Mutating an antibody against a Streptococcus suis ArpU family regulator

The target is an ArpU family transcriptional regulator from Streptococcus suis, possibly just one domain of it: MIVAELDTKKTIEKAESTLEKYKMWRNIANDFQEQKITQQYTFEPRQSVSKPNQQVEKLALNHVEAVNELEAIEYSVSHILQPELRLILIFKYLKPYPTPREEIMKKIGYEETRYHELLNLALISFAEIYRRGALLVEKRSLGGV

The starting antibody Fv, with each chain numbered sequentially: VH: QVQLQQSGADLVRPGASVKLSCTASGFISGYNEIHWVKQRPEQGLEWIGRIEVGNGDTKYAPKFQDKATLTADTSSNTAYLQLSSLTSEDTAVYYCGRSAFKGSWGQGTTLTVSS VL: DIVMTQSQKLMSTSVGDRVSITCKASQIVIESVAWYQQKPGQSPKPLIYLEDFHSTGVPDRFTGSGSGTDFTLTINNVQSDDLADYFCLQYDQAPLTFGAGTKLELK

This is the structural model for those sequences.
């Protein structure tokens, strides 16, 4: 029986892709209440080629997905044990405006040259928690190629 | 929006036990971590502990480790706070909150311990 | 345990004023600070989390700031509806700990 090793590069890429969507999910979650009110009180036939009930239903499902993803990301970041790793992810991905890496590293008290090392550790830590490890990628067996 | 509904006020005698409930309703993301807080006017807000409803995992503040027992019923999304060996020091309002109290708190349950 | 100290128990203000409520942690806390509003007979209402993020429906005149051990809730253009008790919370490590509160009242 072979113990699978982590494909660190692909795992980091998936974690980055997930975290880069955080601001989009937050916008969708906040914007849904405005769109839902507008959809109910304006010209429903003008909003889409879809039937009005189906459009409202699609907007509600998109909002549900956005809130689910927000909670999954926020839960995962808050449960990373190392505070410096949490802070890097908060300032890089969660805060509305990106913080330059120099400022991030100054806040956590580390040299800027360690930025990518700590960022990669933070992304792996996030991937280990997010949806019970759903972003973890294992290296393929050579026998399959 | 997620709402937390707590059990009603209770009046109990010293030495008894009580079990308070907190039920989540509305939109739930699959993460259901319920925290419990005690509020007294002179002592302010004190964190009792938390429970992950889905798997029953708990963490307690050391002060409450021998006083409080947290349990949950996954099928009803209900968390329970059991307080044992009640004294007048347990007279308080008890609140529940989801994950780091980011969202709305429950309405509170007033517990009065009186002879 | 991390002690959260709100040194001002009572602050008097007028409608339209700018007030700042402070909270000092006994050790460094990384961004896991929240602020709550509580009116008599009501449960606490969330205002700020992650040090400066607004909870849903919170007006922009409430702002969170600070870092390390020093955190501030600022209320610009105080309204009569803002007269309440305000608490900080750290949730960086267990046990979670609250400040003792600051009561904001009308002058």
């Amino acid at each position: 029986m072979i113990v699978a090793e982590l494909d660190t590069k692909k795992t980091i890429e998936k974690a980055e892709s997930t975290l880069e969507k955080y601001k989009m999910w937050r916008n969708i979650a906040n914007d849904f209440q405005e769109q839902k009110i507008t959809q109910q009180y304006t010209f429903e036939p003008r909003q889409s080629v879809s039937k009005p009930n189906q459009q409202v239903e699609k907007l509600a499902l998109n909002h549900v997905e956005a809130v689910n993803e927000l909670e999954a990301i926020e839960y995962s970041v808050s449960h990373i044990l190392q505070p410096e790793l949490r802070l890097i992810l908060i300032f890089k991905y969660l805060k509305p405006y990106p913080t330059p890496r120099e400022e991030i590293m100054k806040k956590i008290g580390y040299e800027e040259t360690r930025y990518h090392e700590l960022l990669n550790l933070a992304l792996i830590s996030f991937a280990e928690i997010y949806r019970r490890g759903a972003l973890l990628v294992e290296k393929r067996s050579l026998g399959g190629v | 929006q997620v709402q937390l509904q707590q059990s009603g006020a209770d009046l109990v005698r010293p030495g008894a036990s009580v079990k308070l409930s907190c039920t989540a309703s509305g939109f739930i993301s699959g993460y259901n971590e319920i925290h419990w807080v005690k509020q007294r006017p002179e002592q302010g807000l004190e964190w009792i502990g938390r429970i992950e409803v889905g798997n029953g995992d708990t963490k307690y503040a050391p002060k409450f480790q021998d006083k409080a027992t947290l349990t949950a019923d996954t099928s009803s999304n209900t968390a329970y706070l059991q307080l044992s060996s009640l004294t007048s020091e347990d007279t308080a309002v008890y609140y529940c909150g989801r994950s780091a109290f980011k969202g709305s708190w429950g309405q509170g349950t007033t517990l009065t311990v009186s002879s | 345990d991390i002690v959260m100290t709100q040194s001002q128990k009572l602050m008097s203000t007028s409608v339209g004023d700018r007030v700042s409520i402070t909270c000092k942690a006994s050790q460094i806390v990384i961004e896991s600070v929240a602020w709550y509003q509580q009116k008599p007979g009501q449960s606490p209402k969330p205002l700020i989390y992650l040090e400066d993020f607004h909870s849903t429906g919170v007006p922009d005149r409430f702002t969170g700031s600070g870092s390390g051990t020093d955190f501030t809730l600022t209320i610009n253009n105080v309204q009569s509806d803002d007269l309440a008790d305000y608490f900080c919370l750290q949730y960086d490590q267990a046990p979670l700990t609250f400040g003792a509160g600051t009561k904001l009242e009308l002058k």

Every structure and every change in binding here is predicted, not measured.

The first variant mutates heavy Phe27 to Thr, heavy Asn55 to Gly, light Leu50 to Phe and light Asp92 to Thr. It is predicted to bind about as tightly as its parent, the starting design. Light Phe50 keeps target Ile90 and adds Glu74, Ser78 and Leu94, but loses a backbone hydrogen bond to Lys95. Heavy Thr27 lets go of target Val64, and light Thr92 holds target Arg86 by a hydrogen bond instead of a salt bridge. Gains and losses may cancel, and the parent stays.

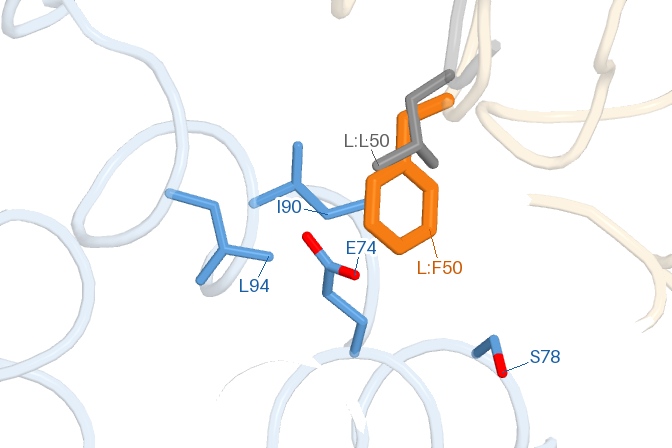
Light Leu50 to Phe near target Glu74, Ser78, Ile90 and Leu94, with the old side chain gray, the new one orange and the target blue. Dashes in these pictures mark polar contacts in a single prediction; the text goes by what most predictions agree on, which may be fewer bonds.

For heavy Ile28 to Met with light Tyr49 to Gln, Leu50 to Ile and Phe53 to Gln, the predicted outlook is strongly negative. In the parent, light Tyr49 hydrogen-bonds to target Glu74, light Leu50 rests on Ile90, and light Phe53 lies against Arg26, Leu94, Lys95 and Pro96. The variant has no reliable pose, so we can only suspect that this patch, in and beside CDR-L2, has changed too much. We keep the parent.

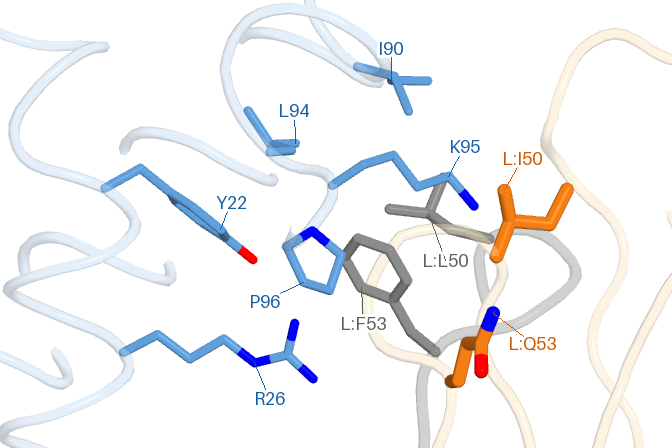
Light Phe53 to Gln and Leu50 to Ile, overlaid on the parent's pose near target Arg26, Ile90, Leu94, Lys95 and Pro96.

With heavy Gly54 to Asn and light Ile30 to Tyr, the modelled antibody engages the target more strongly. Light Ile30 touches target Leu87, whereas the broader tyrosine also covers Pro83, and aromatic rings often sit well against proline. Heavy Asn54 only grazes target Arg132. The tyrosine looks the likelier contributor, though it is not tested alone. This variant becomes the parent.

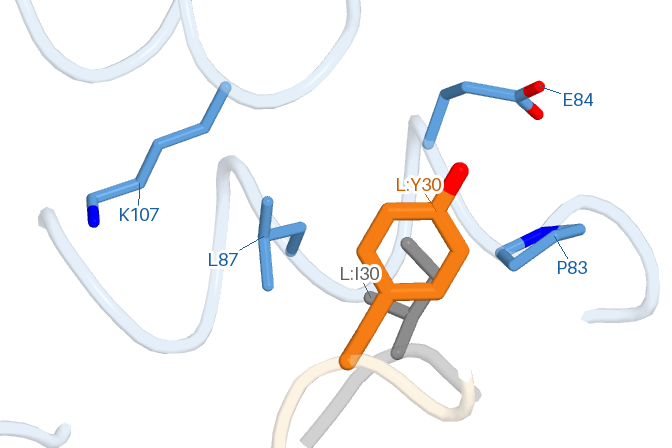
Light Ile30 to Tyr beside target Pro83 and Leu87.

Checked computationally, heavy Tyr31 to Phe with heavy Phe101 to Thr looks like a large downgrade. In the parent, heavy Tyr31 lies against target Ala72 and Tyr75 and hydrogen-bonds to the backbone of Arg131, while heavy Phe101 leans on Glu74. The mutations remove a hydroxyl from one site and a ring from the other. Either could matter, but no trustworthy pose emerges, and neither is kept.

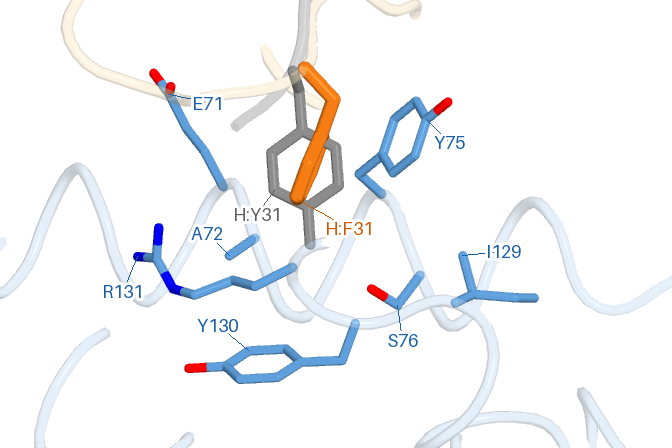
Heavy Tyr31 to Phe near target Ala72, Tyr75 and Arg131.

Heavy Asn54 to His with heavy Lys102 to Arg produces looser predicted binding. Arg102, in CDR-H3, preserves the salt bridge to target Glu74 and adds contact with Leu70, while His54 still only brushes target Arg132. The mutated sites offer no clear explanation, although light Glu31 loses its packing against target Ile90 and Lys95. The parent is unchanged.

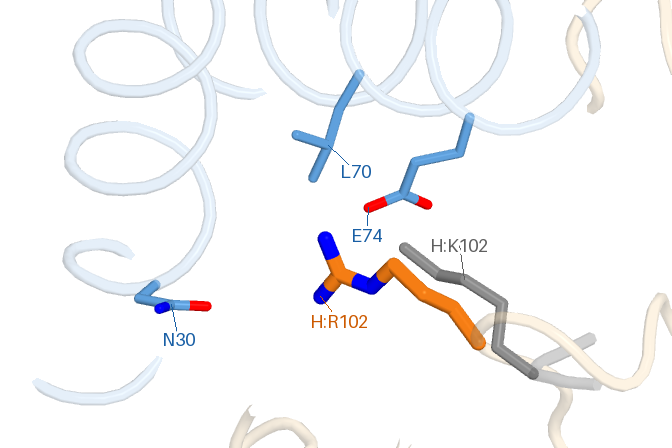
Heavy Lys102 to Arg beside target Leu70 and Glu74.

The complex with heavy Asn54 to Lys alone is predicted to be far less tight. This CDR-H2 position loses its faint contact with target Arg132, and heavy Glu33 comes off target Tyr75. Repulsion between the positive lysine and arginine is a plausible cause. We discard the mutation.

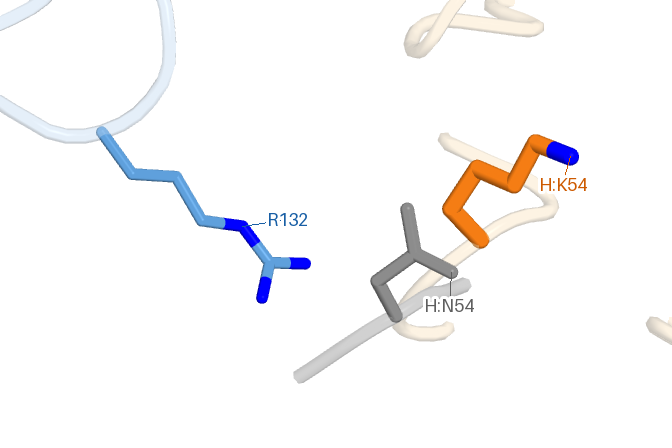
Heavy Asn54 to Lys near target Arg132.

For heavy Ile28 to Thr with heavy Lys102 to Arg, the computed outlook is negative. Thr28 replaces packing against target Asn68 with hydrogen bonding, but Arg102 now touches target Glu74 without a salt bridge. Both variants carrying Arg102 fall behind, which casts suspicion on it, though each has another mutation too. The parent stands.

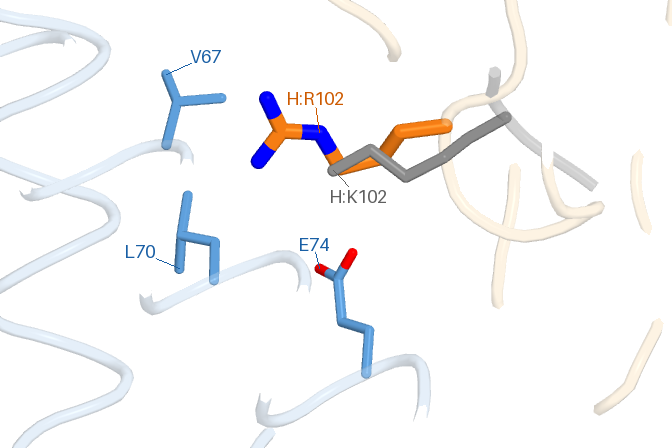
Heavy Lys102 to Arg near target Val67, Leu70 and Glu74.

The heavy Asn54 to Ser variant is expected to engage the target about as strongly as the parent. Serine hydrogen-bonds to target Arg132, where asparagine hardly makes contact. An exposed hydrogen bond often gains little because it replaces bonds to water, which may be the case here. Asn54 stays.

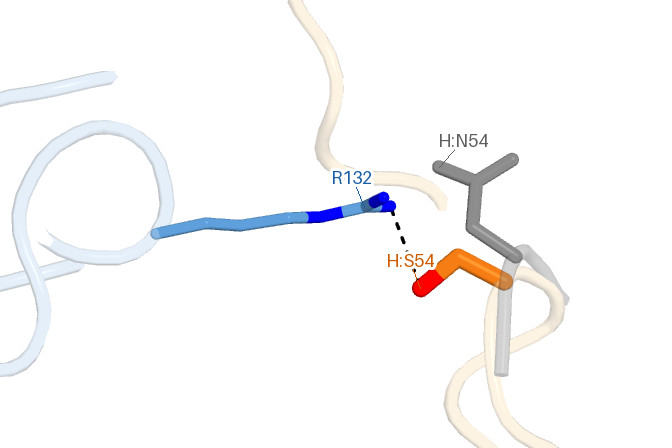
Heavy Asn54 to Ser beside target Arg132.

In the model, heavy Glu33 to Pro looks like a major downgrade. The glutamate, in CDR-H1, rests against target Tyr75 and hydrogen-bonds to His79. Proline cannot make that bond and constrains the backbone, so it may also distort the loop. Without a dependable pose we cannot separate these effects, and Glu33 remains.

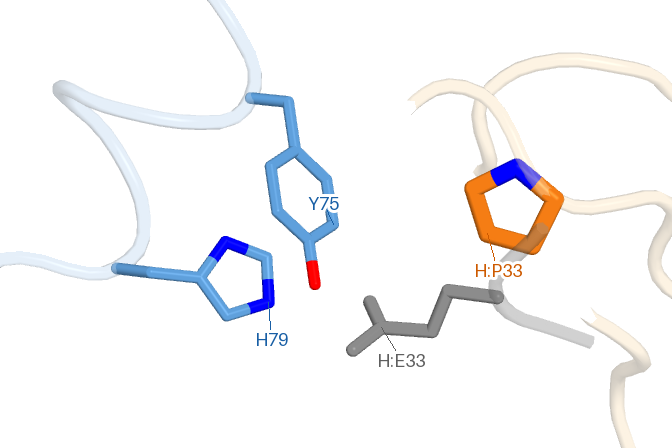
Heavy Glu33 to Pro near target Tyr75 and His79.

Combining heavy Asn32 to Phe, Glu52 to Asp and Gly103 to Ile with light Asp92 to Glu produces tighter predicted binding. The pose shifts. Heavy Phe32 rests on target Glu71, where asparagine had no stable contact. Heavy Asp52, shorter than the glutamate that only grazed the target, hydrogen-bonds to Tyr75 and His79, and heavy Asn54 now bonds to target Tyr75 and Arg132. Light Glu92 keeps the salt bridge to target Arg86, while heavy Ile103 makes no lasting contact.

This polar network may outweigh the loss of heavy Lys102's salt bridge and heavy Tyr31's hydrogen bond, but no single mutation can take the credit. All four pass into the new parent.

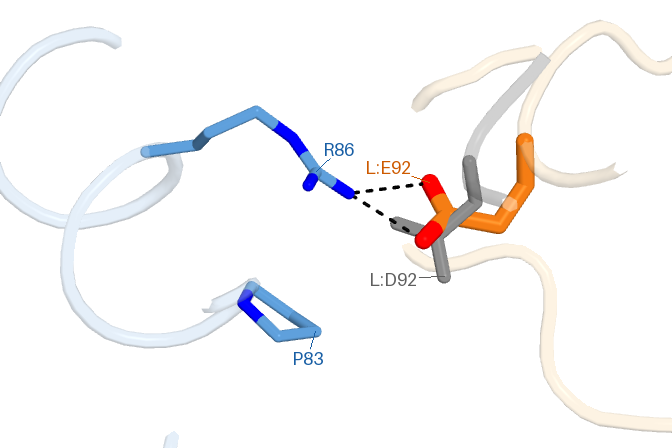
Light Asp92 to Glu near target Pro83 and Arg86.

The complex with light Phe53 to Ile is predicted to be tighter than the parent's. Isoleucine gives up target Arg26 and Leu94 but keeps Lys95 and Pro96, and neighboring light Asp52 gains a hydrogen bond and packing with target Tyr97. The smaller side chain may let CDR-L2 settle against this target loop. Notice that a residue can touch less while the interface improves. We carry Ile53 forward.

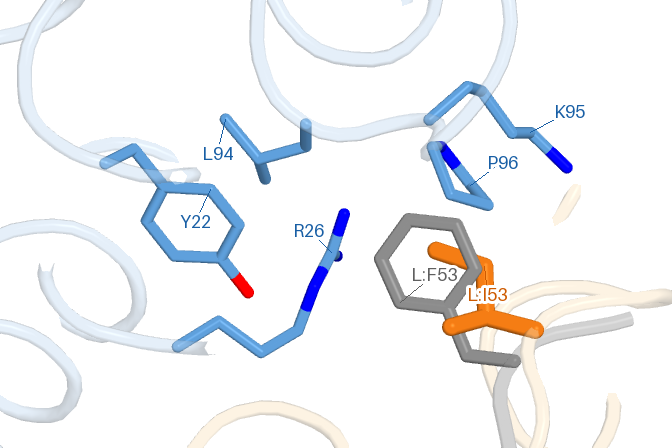
Light Phe53 to Ile near target Arg26, Leu94, Lys95 and Pro96.

For heavy Phe32 to Ile and Asn54 to Ser with light Tyr30 to Thr and Ile53 to Phe, the predicted outlook is sharply negative. Heavy Ile32 leaves target Glu71, heavy Ser54 loses the bonds to Tyr75 and Arg132, and light Thr30 misses Pro83. Light Phe53 spreads over more of the target, but light Asp52 loses its bond to Tyr97. Ser54 was neutral earlier, before Asn54 had these bonds to lose, so that tolerance need not carry over. The parent stays.

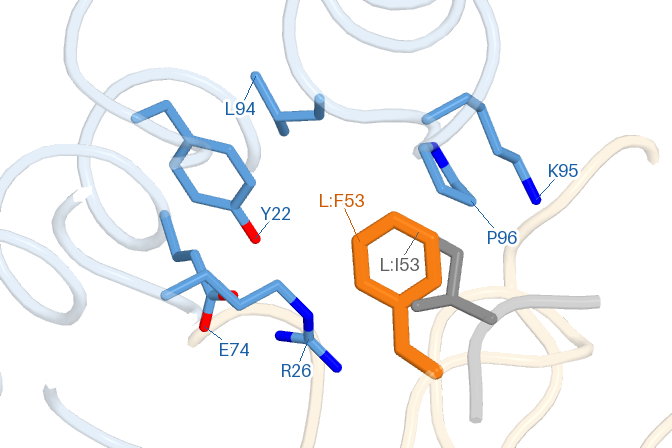
Light Ile53 to Phe near target Tyr22, Arg26, Leu94, Lys95 and Pro96.

With heavy Asn54 to His and heavy Phe101 to Asn, the modelled antibody engages the target far less strongly. Phe101 in this parent covers target Glu74, Val77, Ser78 and Leu94, a partly hydrophobic patch that the small, polar asparagine scarcely reaches. His54 touches target Arg132 without asparagine's hydrogen bonds. Both losses probably contribute, and we keep neither mutation.

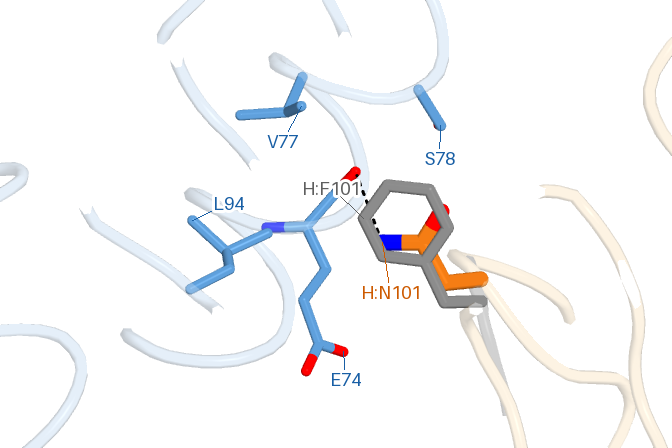
Heavy Phe101 to Asn near target Glu74, Val77, Ser78 and Leu94.

Checked by computation, heavy Tyr31 to Trp, Phe32 to Tyr and Arg98 to Thr with light Glu92 to Asp looks like a steep downgrade. Heavy Trp31 loses its hold on target Ala72, Tyr75 and Arg131, and heavy Tyr32 takes over the first two but leaves Glu71. Heavy Thr98 cannot form arginine's salt bridge with target Glu71. Light Asp92 still pairs with target Arg86, so the heavy mutations are the likelier culprits. The parent is retained.

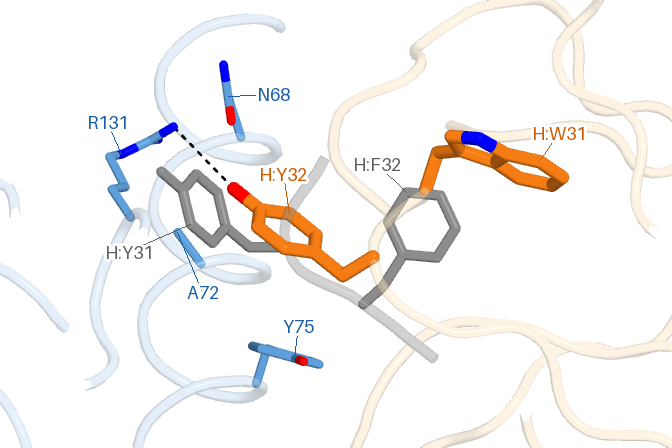
Heavy Tyr31 to Trp and Phe32 to Tyr near target Ala72, Tyr75 and Arg131, with the parent overlaid on the variant's pose.

Heavy Arg98 to Asn with light Glu92 to Gly produces much looser predicted binding. Their salt bridges to target Glu71 and Arg86 both vanish, the pose shifts, and heavy Asp52 loses target His79. As in the previous variant, heavy Lys102 regains its bridge to target Glu74, evidently without making up the loss. We set this variant aside.

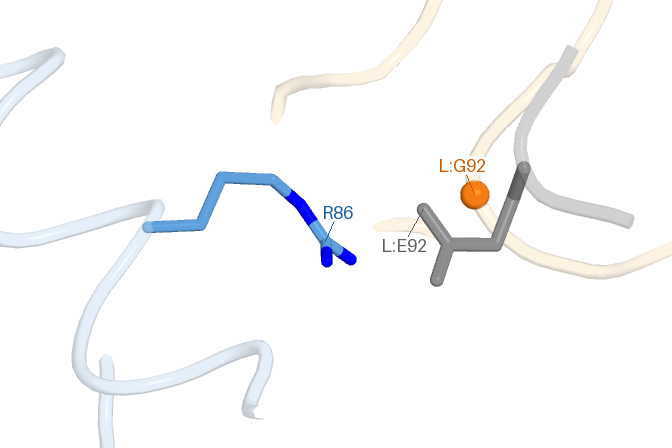
Light Glu92 to Gly near target Arg86.

The best design is therefore the light Phe53 to Ile variant, which also carries heavy Phe32, Asp52, Asn54 and Ile103 and light Tyr30 and Glu92. It is predicted to bind far better than the start, with a confidently modelled interface.

Its sequence is: VH: QVQLQQSGADLVRPGASVKLSCTASGFISGYFEIHWVKQRPEQGLEWIGRIDVNNGDTKYAPKFQDKATLTADTSSNTAYLQLSSLTSEDTAVYYCGRSAFKISWGQGTTLTVSS VL: DIVMTQSQKLMSTSVGDRVSITCKASQIVYESVAWYQQKPGQSPKPLIYLEDIHSTGVPDRFTGSGSGTDFTLTINNVQSDDLADYFCLQYEQAPLTFGAGTKLELK

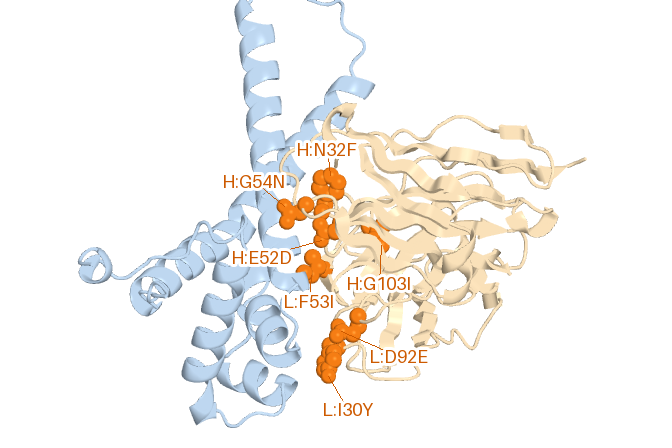
The whole complex, with the target pale blue, the antibody pale orange and side chains that differ from the start as orange spheres.

Against this target, the predictions favor complementary charges: heavy Arg98 facing target Glu71, an acid at light 92 facing Arg86, and acids at light 31, 51 and 52 around Lys95. They favor aromatic rings at heavy 31, 32 and 101 along the target helix spanning Glu71 to Ser78, and at light 30 over target Pro83 and Leu87. Short polar side chains, heavy Asp52 and Asn54, suit target Tyr75, His79 and Arg132. Much of this rests on combined mutations, so individual contributions remain uncertain.

The single mutations give firmer guidance, favoring isoleucine over phenylalanine at light 53 and disfavoring lysine at heavy 54 and proline at heavy 33. More tentatively, the predictions argue against shrinking heavy Phe101, removing the charge at heavy 98, or putting arginine at heavy 102.